# Reshaping a nanobody interface against a bacterial SRPBCC protein

How can a nanobody cover a water-shunning surface while also satisfying the charged groups beside it? The target, a bacterial SRPBCC domain-containing protein, poses that problem with a site made of aromatic and aliphatic helical residues bordered by proline-rich loops that carry acidic side chains.

Target sequence: MDTSTIPGFGLGVRSLVKTMEVAALPDDVWAAWTSNEGITSWWGPAAVNIELRIGGAYEILFSLDPPEGERGSEGCRVLAYVPGESLSFTWNAPPHLPLRSSNTWVVLSFDDAGSGRTAVRLVHTGFLDGPDWDDYMAYFDSAWGYVLDLLRDHWS

Starting nanobody: QVQLVESGGGLVQAGGSLRLSCTASGRTLLIYAMAWFRQAPGKERDRVSAIYGSSGSTWYHDSVKGRFTISRDNAKNTVYLQMNSLKPEDTAVYYCAAQVFDFRNSRTNYDYWGQGTQVTVSS

Here is the predicted structure of the unmutated complex.
């Protein structure tokens, strides 16, 4: 085990937090994240394999041009969910960055914001200290902003 | 951010060869893929070749397979396009492009672009 990952303790983990409001009901926004058809409708990957159960696949394959293992979130899994309210899944580094085999995870919350709108909060956590982890965080600080803009634009 | 600089364009006779270079600077560790595009006058910009990830997997448009080779020197942050057996229809401005986010499934929407280098193939 890499000494930078210490099981059973939350020592030194860092998080990214993104928030935004979308013009749809919480059940609809949650559904957009929890099925093959849902993800395809707004994110537009080349392929999706989501099995909505604890430990089920949460695999979004952005392009099929690269070899297997370099296509997206291969090996990522559903961790937890409450229908219409929350979803959590593991997430990996993109294939060109180090630490792709190291676990991080995302927690999404969907709260009624009134007037037919949902407040979405995305927490990507599990980042340890170090320059490789800094690059990983910087990548997703930008990437999640872009991805959540696609989600918002889906209902705008 | 990332800046891309192309070089190696010019005038060459049909059947000849050229080697294009594209050097990346800035936050180059974040680059997921590099590609060459070309645009002839009055035509849309088309992807010619791409090189992906740490594995160096490559893609080629059918019109250039067997004639063009894309390669990467990671130490120099440089991508090359070796163009052999050039034809007049290869005449175009060639652009280097870089993709940072692997989640963008677009063959034409790269994040960063060079200024272009002219390749002219005379008969």

Numbering runs sequentially along each chain, with no antibody scheme, and every change was made in the nanobody. All structures and binding outcomes here were predicted by computation, without experimental affinity measurements.

1. The first step applied Leu30Phe/Val100Tyr to the starting design. Leu30 in CDR1 had touched target Leu97 and hydrogen-bonded through its backbone to target His96, while Val100 in CDR3 only grazed target His96 and Tyr139. Computed binding went up, making this the current lead. Phe30 kept the backbone bond and reached target Asp135, Ala138 and Tyr139, whereas Tyr100 remained marginal. The ring's reach may have helped, but the two changes were not separated.

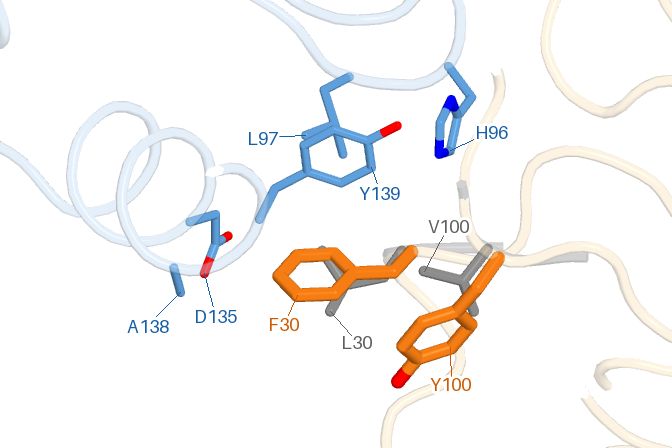
Leu30Phe/Val100Tyr near target His96, Leu97 and Tyr139, with old side chains gray, new ones orange and target residues blue. Only one of the repeated predictions is pictured each time, with dashes for its possible hydrogen bonds; a bond that most other predictions lack is treated as absent in the text.

2. Tyr32Asn replaced a CDR1 ring that lay against target Pro95 and His96 and hydrogen-bonded to the backbone of target Glu70. The modelled interface deteriorated. Asn32 retained only His96, and the nanobody shifted, probably because a short amide could not span both target loops.

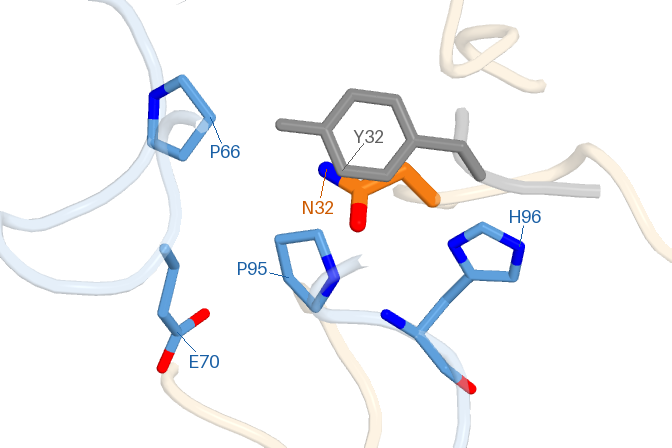
Tyr32Asn beside target Glu70, Pro95 and His96.

3. Leu29Lys/Ser57Leu/Asp102Lys/Arg104Phe altered all three CDRs. Leu29 had touched target Leu97 and Asp135, and Ser57 target Pro67. Asp102 hydrogen-bonded to target Tyr139 amid Phe62, Pro94 and Pro95, while Arg104 brushed target Phe62 and Tyr146. Predicted affinity decreased sharply. The nanobody could not be placed reliably, so contacts offered no explanation, although a lysine at 102 might have been costly in such nonpolar surroundings.

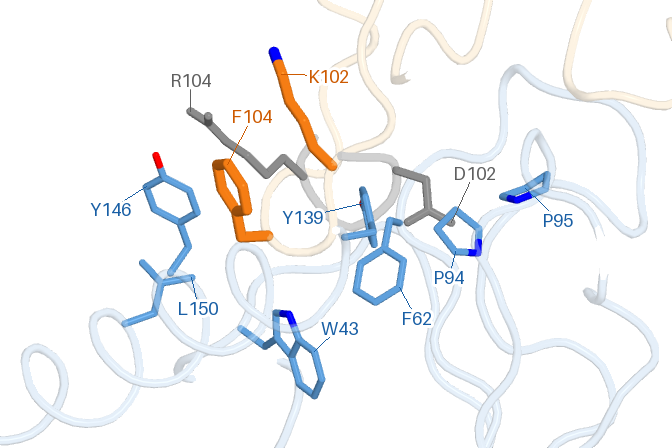
Arg104Phe and Asp102Lys with target Phe62, Tyr139 and Tyr146.

4. Tyr32Gln put a longer amide in place of the ring linking target Glu70 to Pro95 and His96. It was predicted to be harmful. Like asparagine, glutamine kept only His96 and the nanobody moved, suggesting that extra length could not replace a flat ring tipped with a hydroxyl.

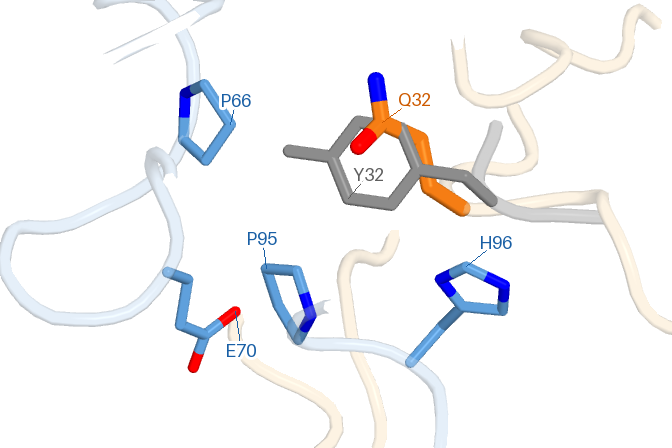
Tyr32Gln with target Glu70, Pro95 and His96.

5. Next came Phe30Tyr/Ser55Gln/Phe101Trp/Phe103Ile. Phe30 had rested near target Tyr139, and Ser55 in CDR2 hydrogen-bonded to target Glu70. In CDR3, Phe101 covered target Tyr139, Ser142 and Ala143, while Phe103 sat among target Trp43, Phe62, Ala143, Tyr146 and Val147. Computed binding went down. In a displaced complex, Trp101 reached toward the target loops around Glu70 and Pro95, Ile103 missed Tyr146, Gln55 lost its bond and Tyr30 kept only Tyr139. The tryptophan's many contacts apparently did not offset the combined losses.

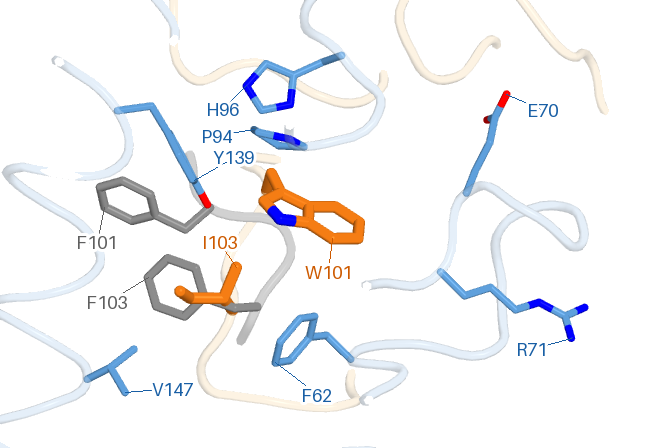
Phe101Trp and Phe103Ile among target Phe62, Glu70, His96, Tyr139 and Val147.

6. Phe30Leu/Ser57Thr changed the ring touching target Asp135, Ala138 and Tyr139, and the CDR2 serine touching target Pro67. Predicted affinity decreased. Leu30 returned to target Leu97 and Thr57 stayed at Pro67. Leaving the helix may have mattered here, though the threonine could also have contributed.

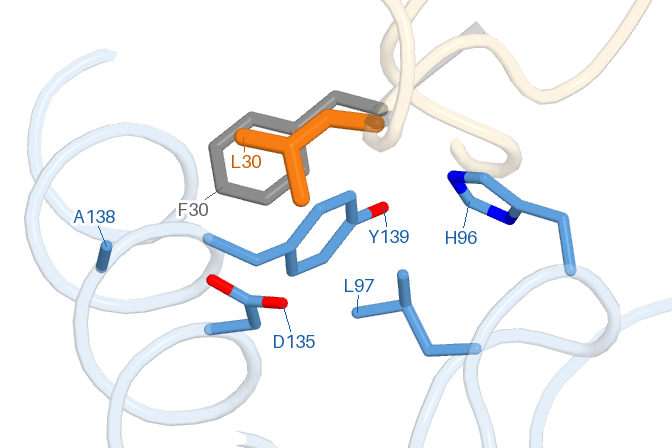
Phe30Leu near target Leu97, Asp135, Ala138 and Tyr139.

7. Ser54Arg/Phe101Leu replaced a CDR2 serine that bonded to target Glu70 and touched Pro95, along with the ring covering target Tyr139, Ser142 and Ala143. The modelled interface deteriorated. Arg54 gained a backbone bond to Pro95 and lay along target His96, Leu97 and Pro98, but Leu101 scarcely reached Tyr139. Uncovering that helical face was a plausible cost.

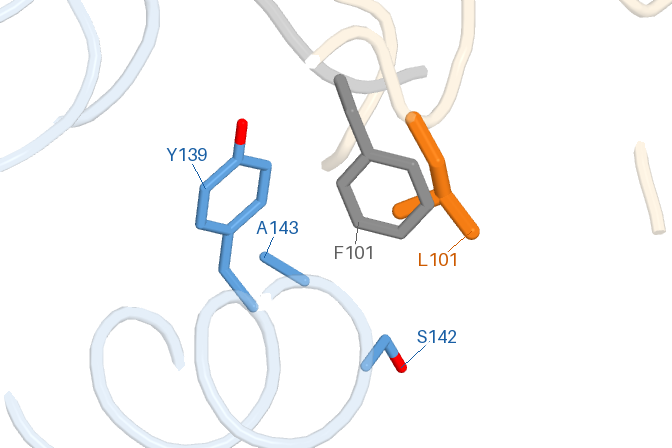
Phe101Leu opposite target Tyr139, Ser142 and Ala143.

8. In Leu29Asn/Arg104Trp, the outgoing leucine had contacted target Leu97 and Asp135, and the arginine had lightly touched target Phe62 and Tyr146. The pair was predicted to be very harmful, and no dependable binding geometry emerged. As in step 3, position 29 had become polar and 104 aromatic, so either could have been responsible.

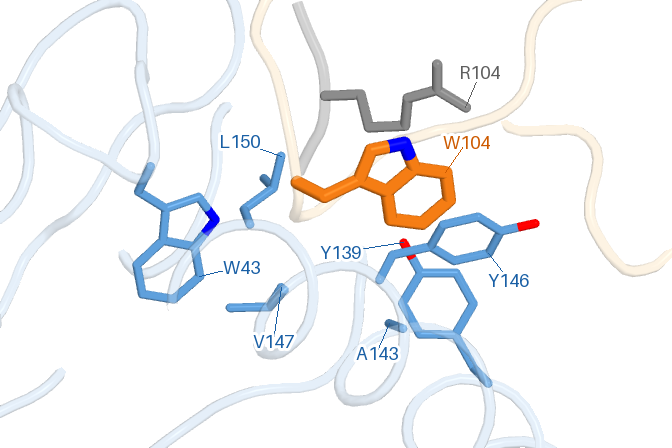
Arg104Trp with target Trp43, Tyr146, Val147 and Leu150.

9. Phe30Ser removed the ring resting on target Asp135, Ala138 and Tyr139. Computed binding went up substantially, and this became the current lead. Ser30 touched only target His96, but the nanobody's Tyr100 now settled against target His96 and Tyr139, with a backbone bond to His96. A small residue at 30 may have let Tyr100 seat itself, outweighing the contacts lost.

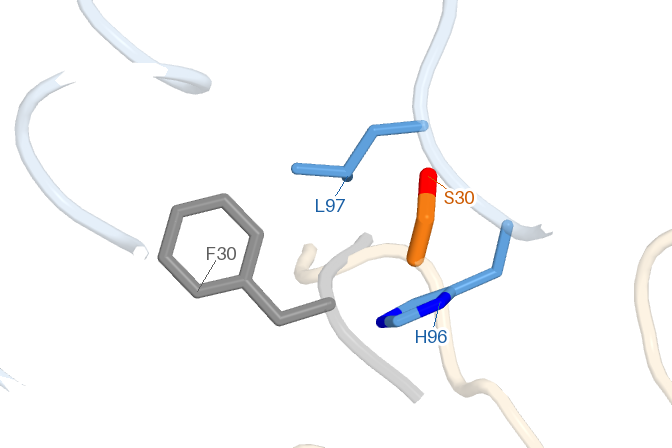
Phe30Ser near target His96 and Leu97, with the old binder laid onto the new pose.

10. Asp102Val changed a residue that touched target Phe62 and bonded to target Tyr139 through both backbone and side chain. Predicted affinity decreased steeply. Val102 kept the backbone bond and touched target Pro94, but the side-chain bond vanished, as did the contacts of the nanobody's Tyr32 with target Glu70, Pro95 and His96. In this background, the aspartate seemed to help hold the wider interface in place.

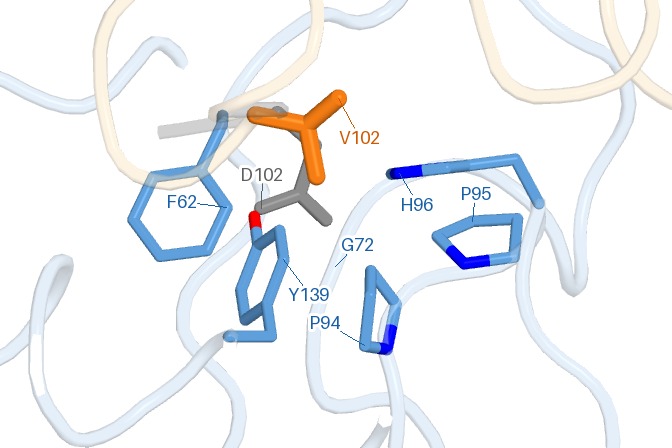
Asp102Val among target Phe62, Pro94 and Tyr139.

11. Tyr100Val/Asp102Pro replaced the ring against target His96 and Tyr139 and the aspartate bonded to Tyr139. The modelled interface deteriorated badly. Val100 made a backbone bond to Tyr139 but left His96, and Pro102 touched only target Phe62. Proline has no backbone NH to donate, which may have compounded the loss of the ring.

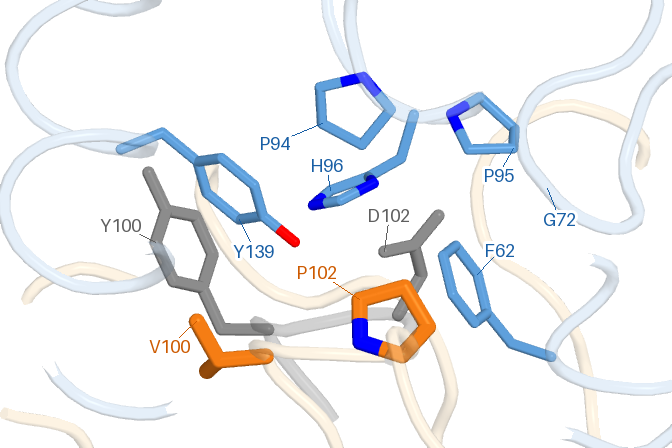
Asp102Pro and Tyr100Val near target Phe62, His96 and Tyr139.

12. Ser30Phe/Tyr52Phe/Asp102Val/Thr108Glu followed. Ser30 had touched target His96, Tyr52 in CDR2 target Pro66, and Asp102 target Phe62 and Tyr139, while Thr108 in CDR3 had no lasting contact. The combination was predicted to be helpful and became the current lead. Phe30 now lay on target Leu97 and Pro98, away from its earlier helical site, and Phe52 covered target Asp65 and Pro66. Val102 retained Phe62 and the backbone bond, Glu108 stayed unengaged, and the nanobody's Phe103 and Arg104 reached target Leu150. Added nonpolar contact may have compensated for the missing aspartate, but no single change could be credited.

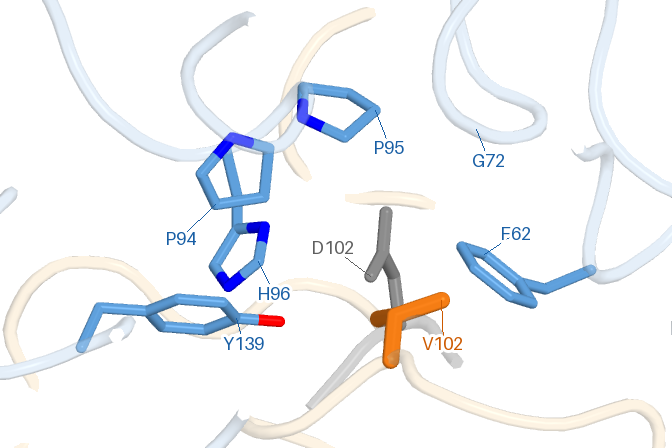
Asp102Val with target Phe62, Pro95, His96 and Tyr139.

13. Tyr32Val exchanged the ring bridging target Glu70, Pro95 and His96 for a small branched side chain. Computed binding went down a long way. Val32 touched target His96 and Tyr139 as the nanobody repositioned, pulling Phe30 off target Leu97 and Pro98. As with both amides, losing the bridge probably unsettled the whole arrangement.

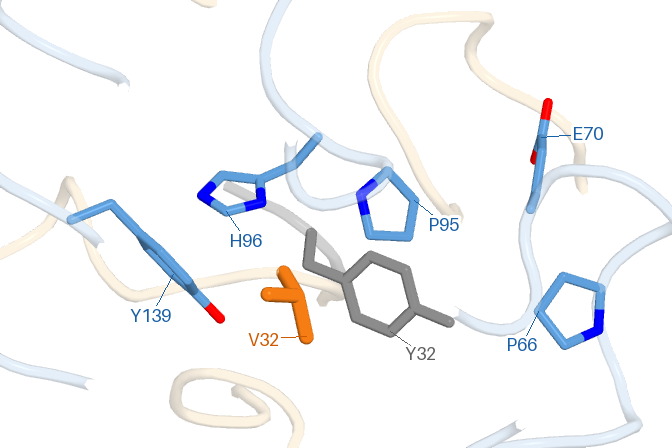
Tyr32Val near target Glu70, Pro95, His96 and Tyr139.

14. Phe52Val shrank the side chain covering target Asp65 and Pro66. Predicted affinity decreased. Val52 held only Pro66, and the nanobody's Ser57 lost target Pro67, although new contacts appeared elsewhere. Valine was probably too short to cover this loop.

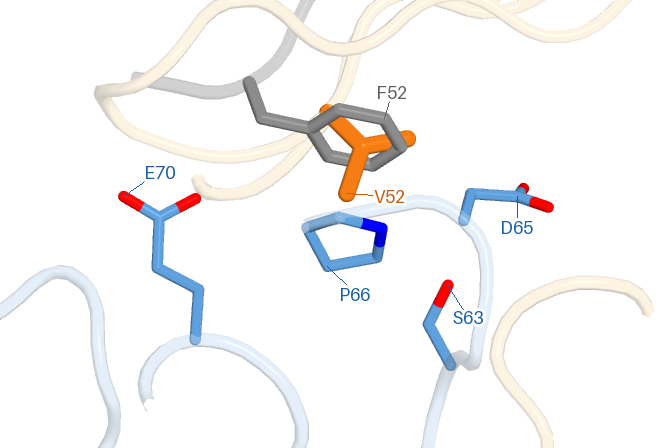
Phe52Val beside target Asp65 and Pro66.

15. Phe30Ser/Phe101Tyr altered two rings, the first on target Leu97 and Pro98, the second on target Tyr139, Ser142, Ala143 and Tyr146. The modelled interface deteriorated. Tyr101 gained a hydrogen bond to Ser142 but lost Ala143 and Tyr146, while Ser30 disengaged and the nanobody's Tyr32 lost its bridge. Serine had helped in step 9, so either the new background or the added hydroxyl at 101 may explain the difference.

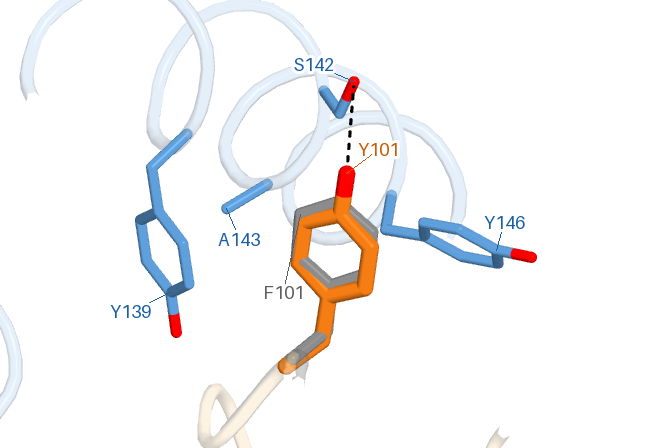
Phe101Tyr facing target Tyr139, Ser142, Ala143 and Tyr146.

16. Tyr100Val/Val102Pro removed the ring on target His96 and Tyr139 and the valine that touched target Phe62 and bonded through its backbone to Tyr139. This was predicted to be severely harmful. Val100 again traded His96 for a backbone bond to Tyr139, and Pro102 kept only Phe62. With no aspartate to lose this time, the result pointed to the missing ring, the proline, or both.

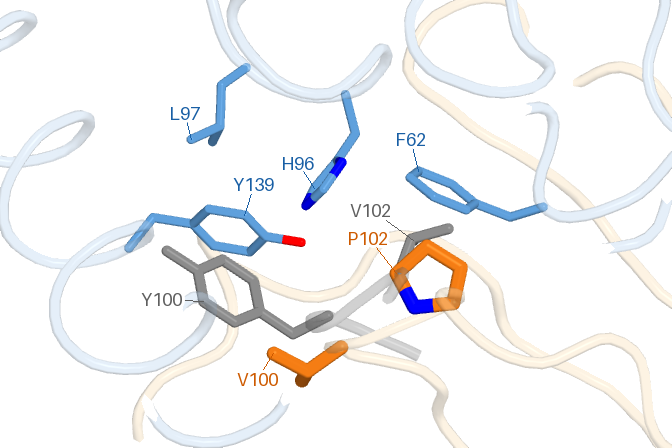
Tyr100Val/Val102Pro with target Phe62, His96 and Tyr139.

17. Phe52Met/Phe103Val/Arg104Asn/Arg107Pro touched CDR2 and CDR3. Phe52 had covered target Asp65 and Pro66, Phe103 target Tyr146, Val147 and Leu150, and Arg104 target Leu150, while Arg107 formed a salt bridge with target Asp65. Computed binding went down heavily. Met52 kept only Pro66, neither Val103 nor Asn104 reached Leu150, and Pro107 made no persistent contact. Losing both nonpolar coverage and a charge pair was the likely cause, in unknown proportions.

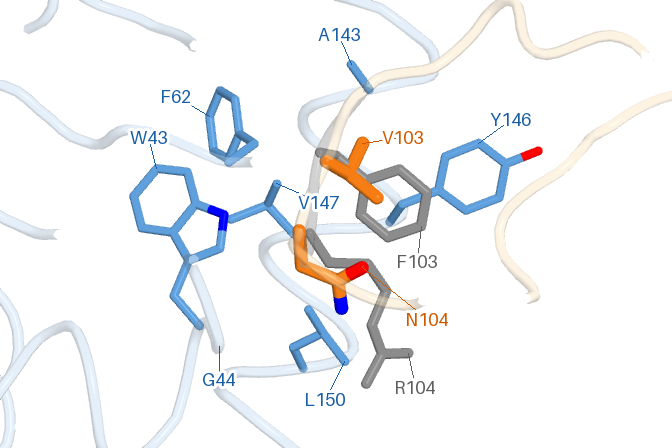
Phe103Val and Arg104Asn among target Trp43, Tyr146, Val147 and Leu150.

The best design overall came from step 12 and differed from the start by Leu30Phe/Tyr52Phe/Val100Tyr/Asp102Val/Thr108Glu. Its predicted binding was far better than the starting nanobody's, and its interface was modelled with confidence.

Final nanobody: QVQLVESGGGLVQAGGSLRLSCTASGRTLFIYAMAWFRQAPGKERDRVSAIFGSSGSTWYHDSVKGRFTISRDNAKNTVYLQMNSLKPEDTAVYYCAAQYFVFRNSRENYDYWGQGTQVTVSS

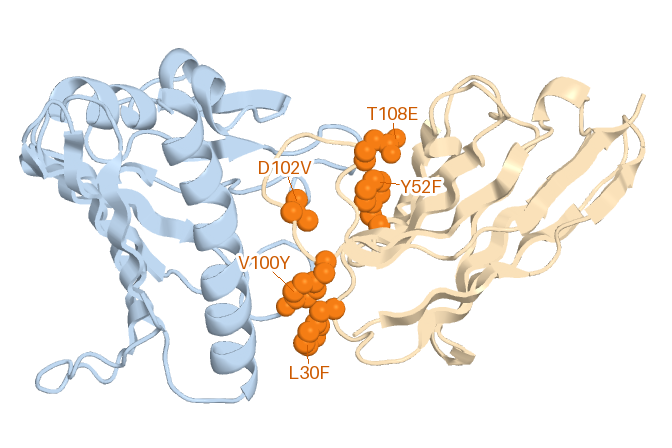
The final complex, with the target pale blue, the binder pale orange and side chains that differ from the start as orange spheres.

For this target, the predictions favored aromatic coverage supported by a few polar anchors. The clearest case was the nanobody's Tyr32, which bridged target Glu70 to Pro95 and His96 and outperformed every replacement tried. A ring at 52 suited target Asp65 and Pro66. In CDR3, the favored arrangement had Tyr100 on target His96 and Tyr139, with Phe101 and Phe103 along the target helix from Tyr139 to Leu150, though that evidence came from combined changes. The nanobody's Arg47 and Arg107 paired with target Asp65, and its Ser55 bonded to target Glu70.

Positions 30 and 102 depended on context: serine or phenylalanine could serve at 30, and valine succeeded aspartate at 102 only alongside other changes. The predictions argued against shrinking the rings at 32, 52, 100, 101 and 103, against proline at 102 together with valine at 100, and against combining a polar residue at 29 with an aromatic one at 104.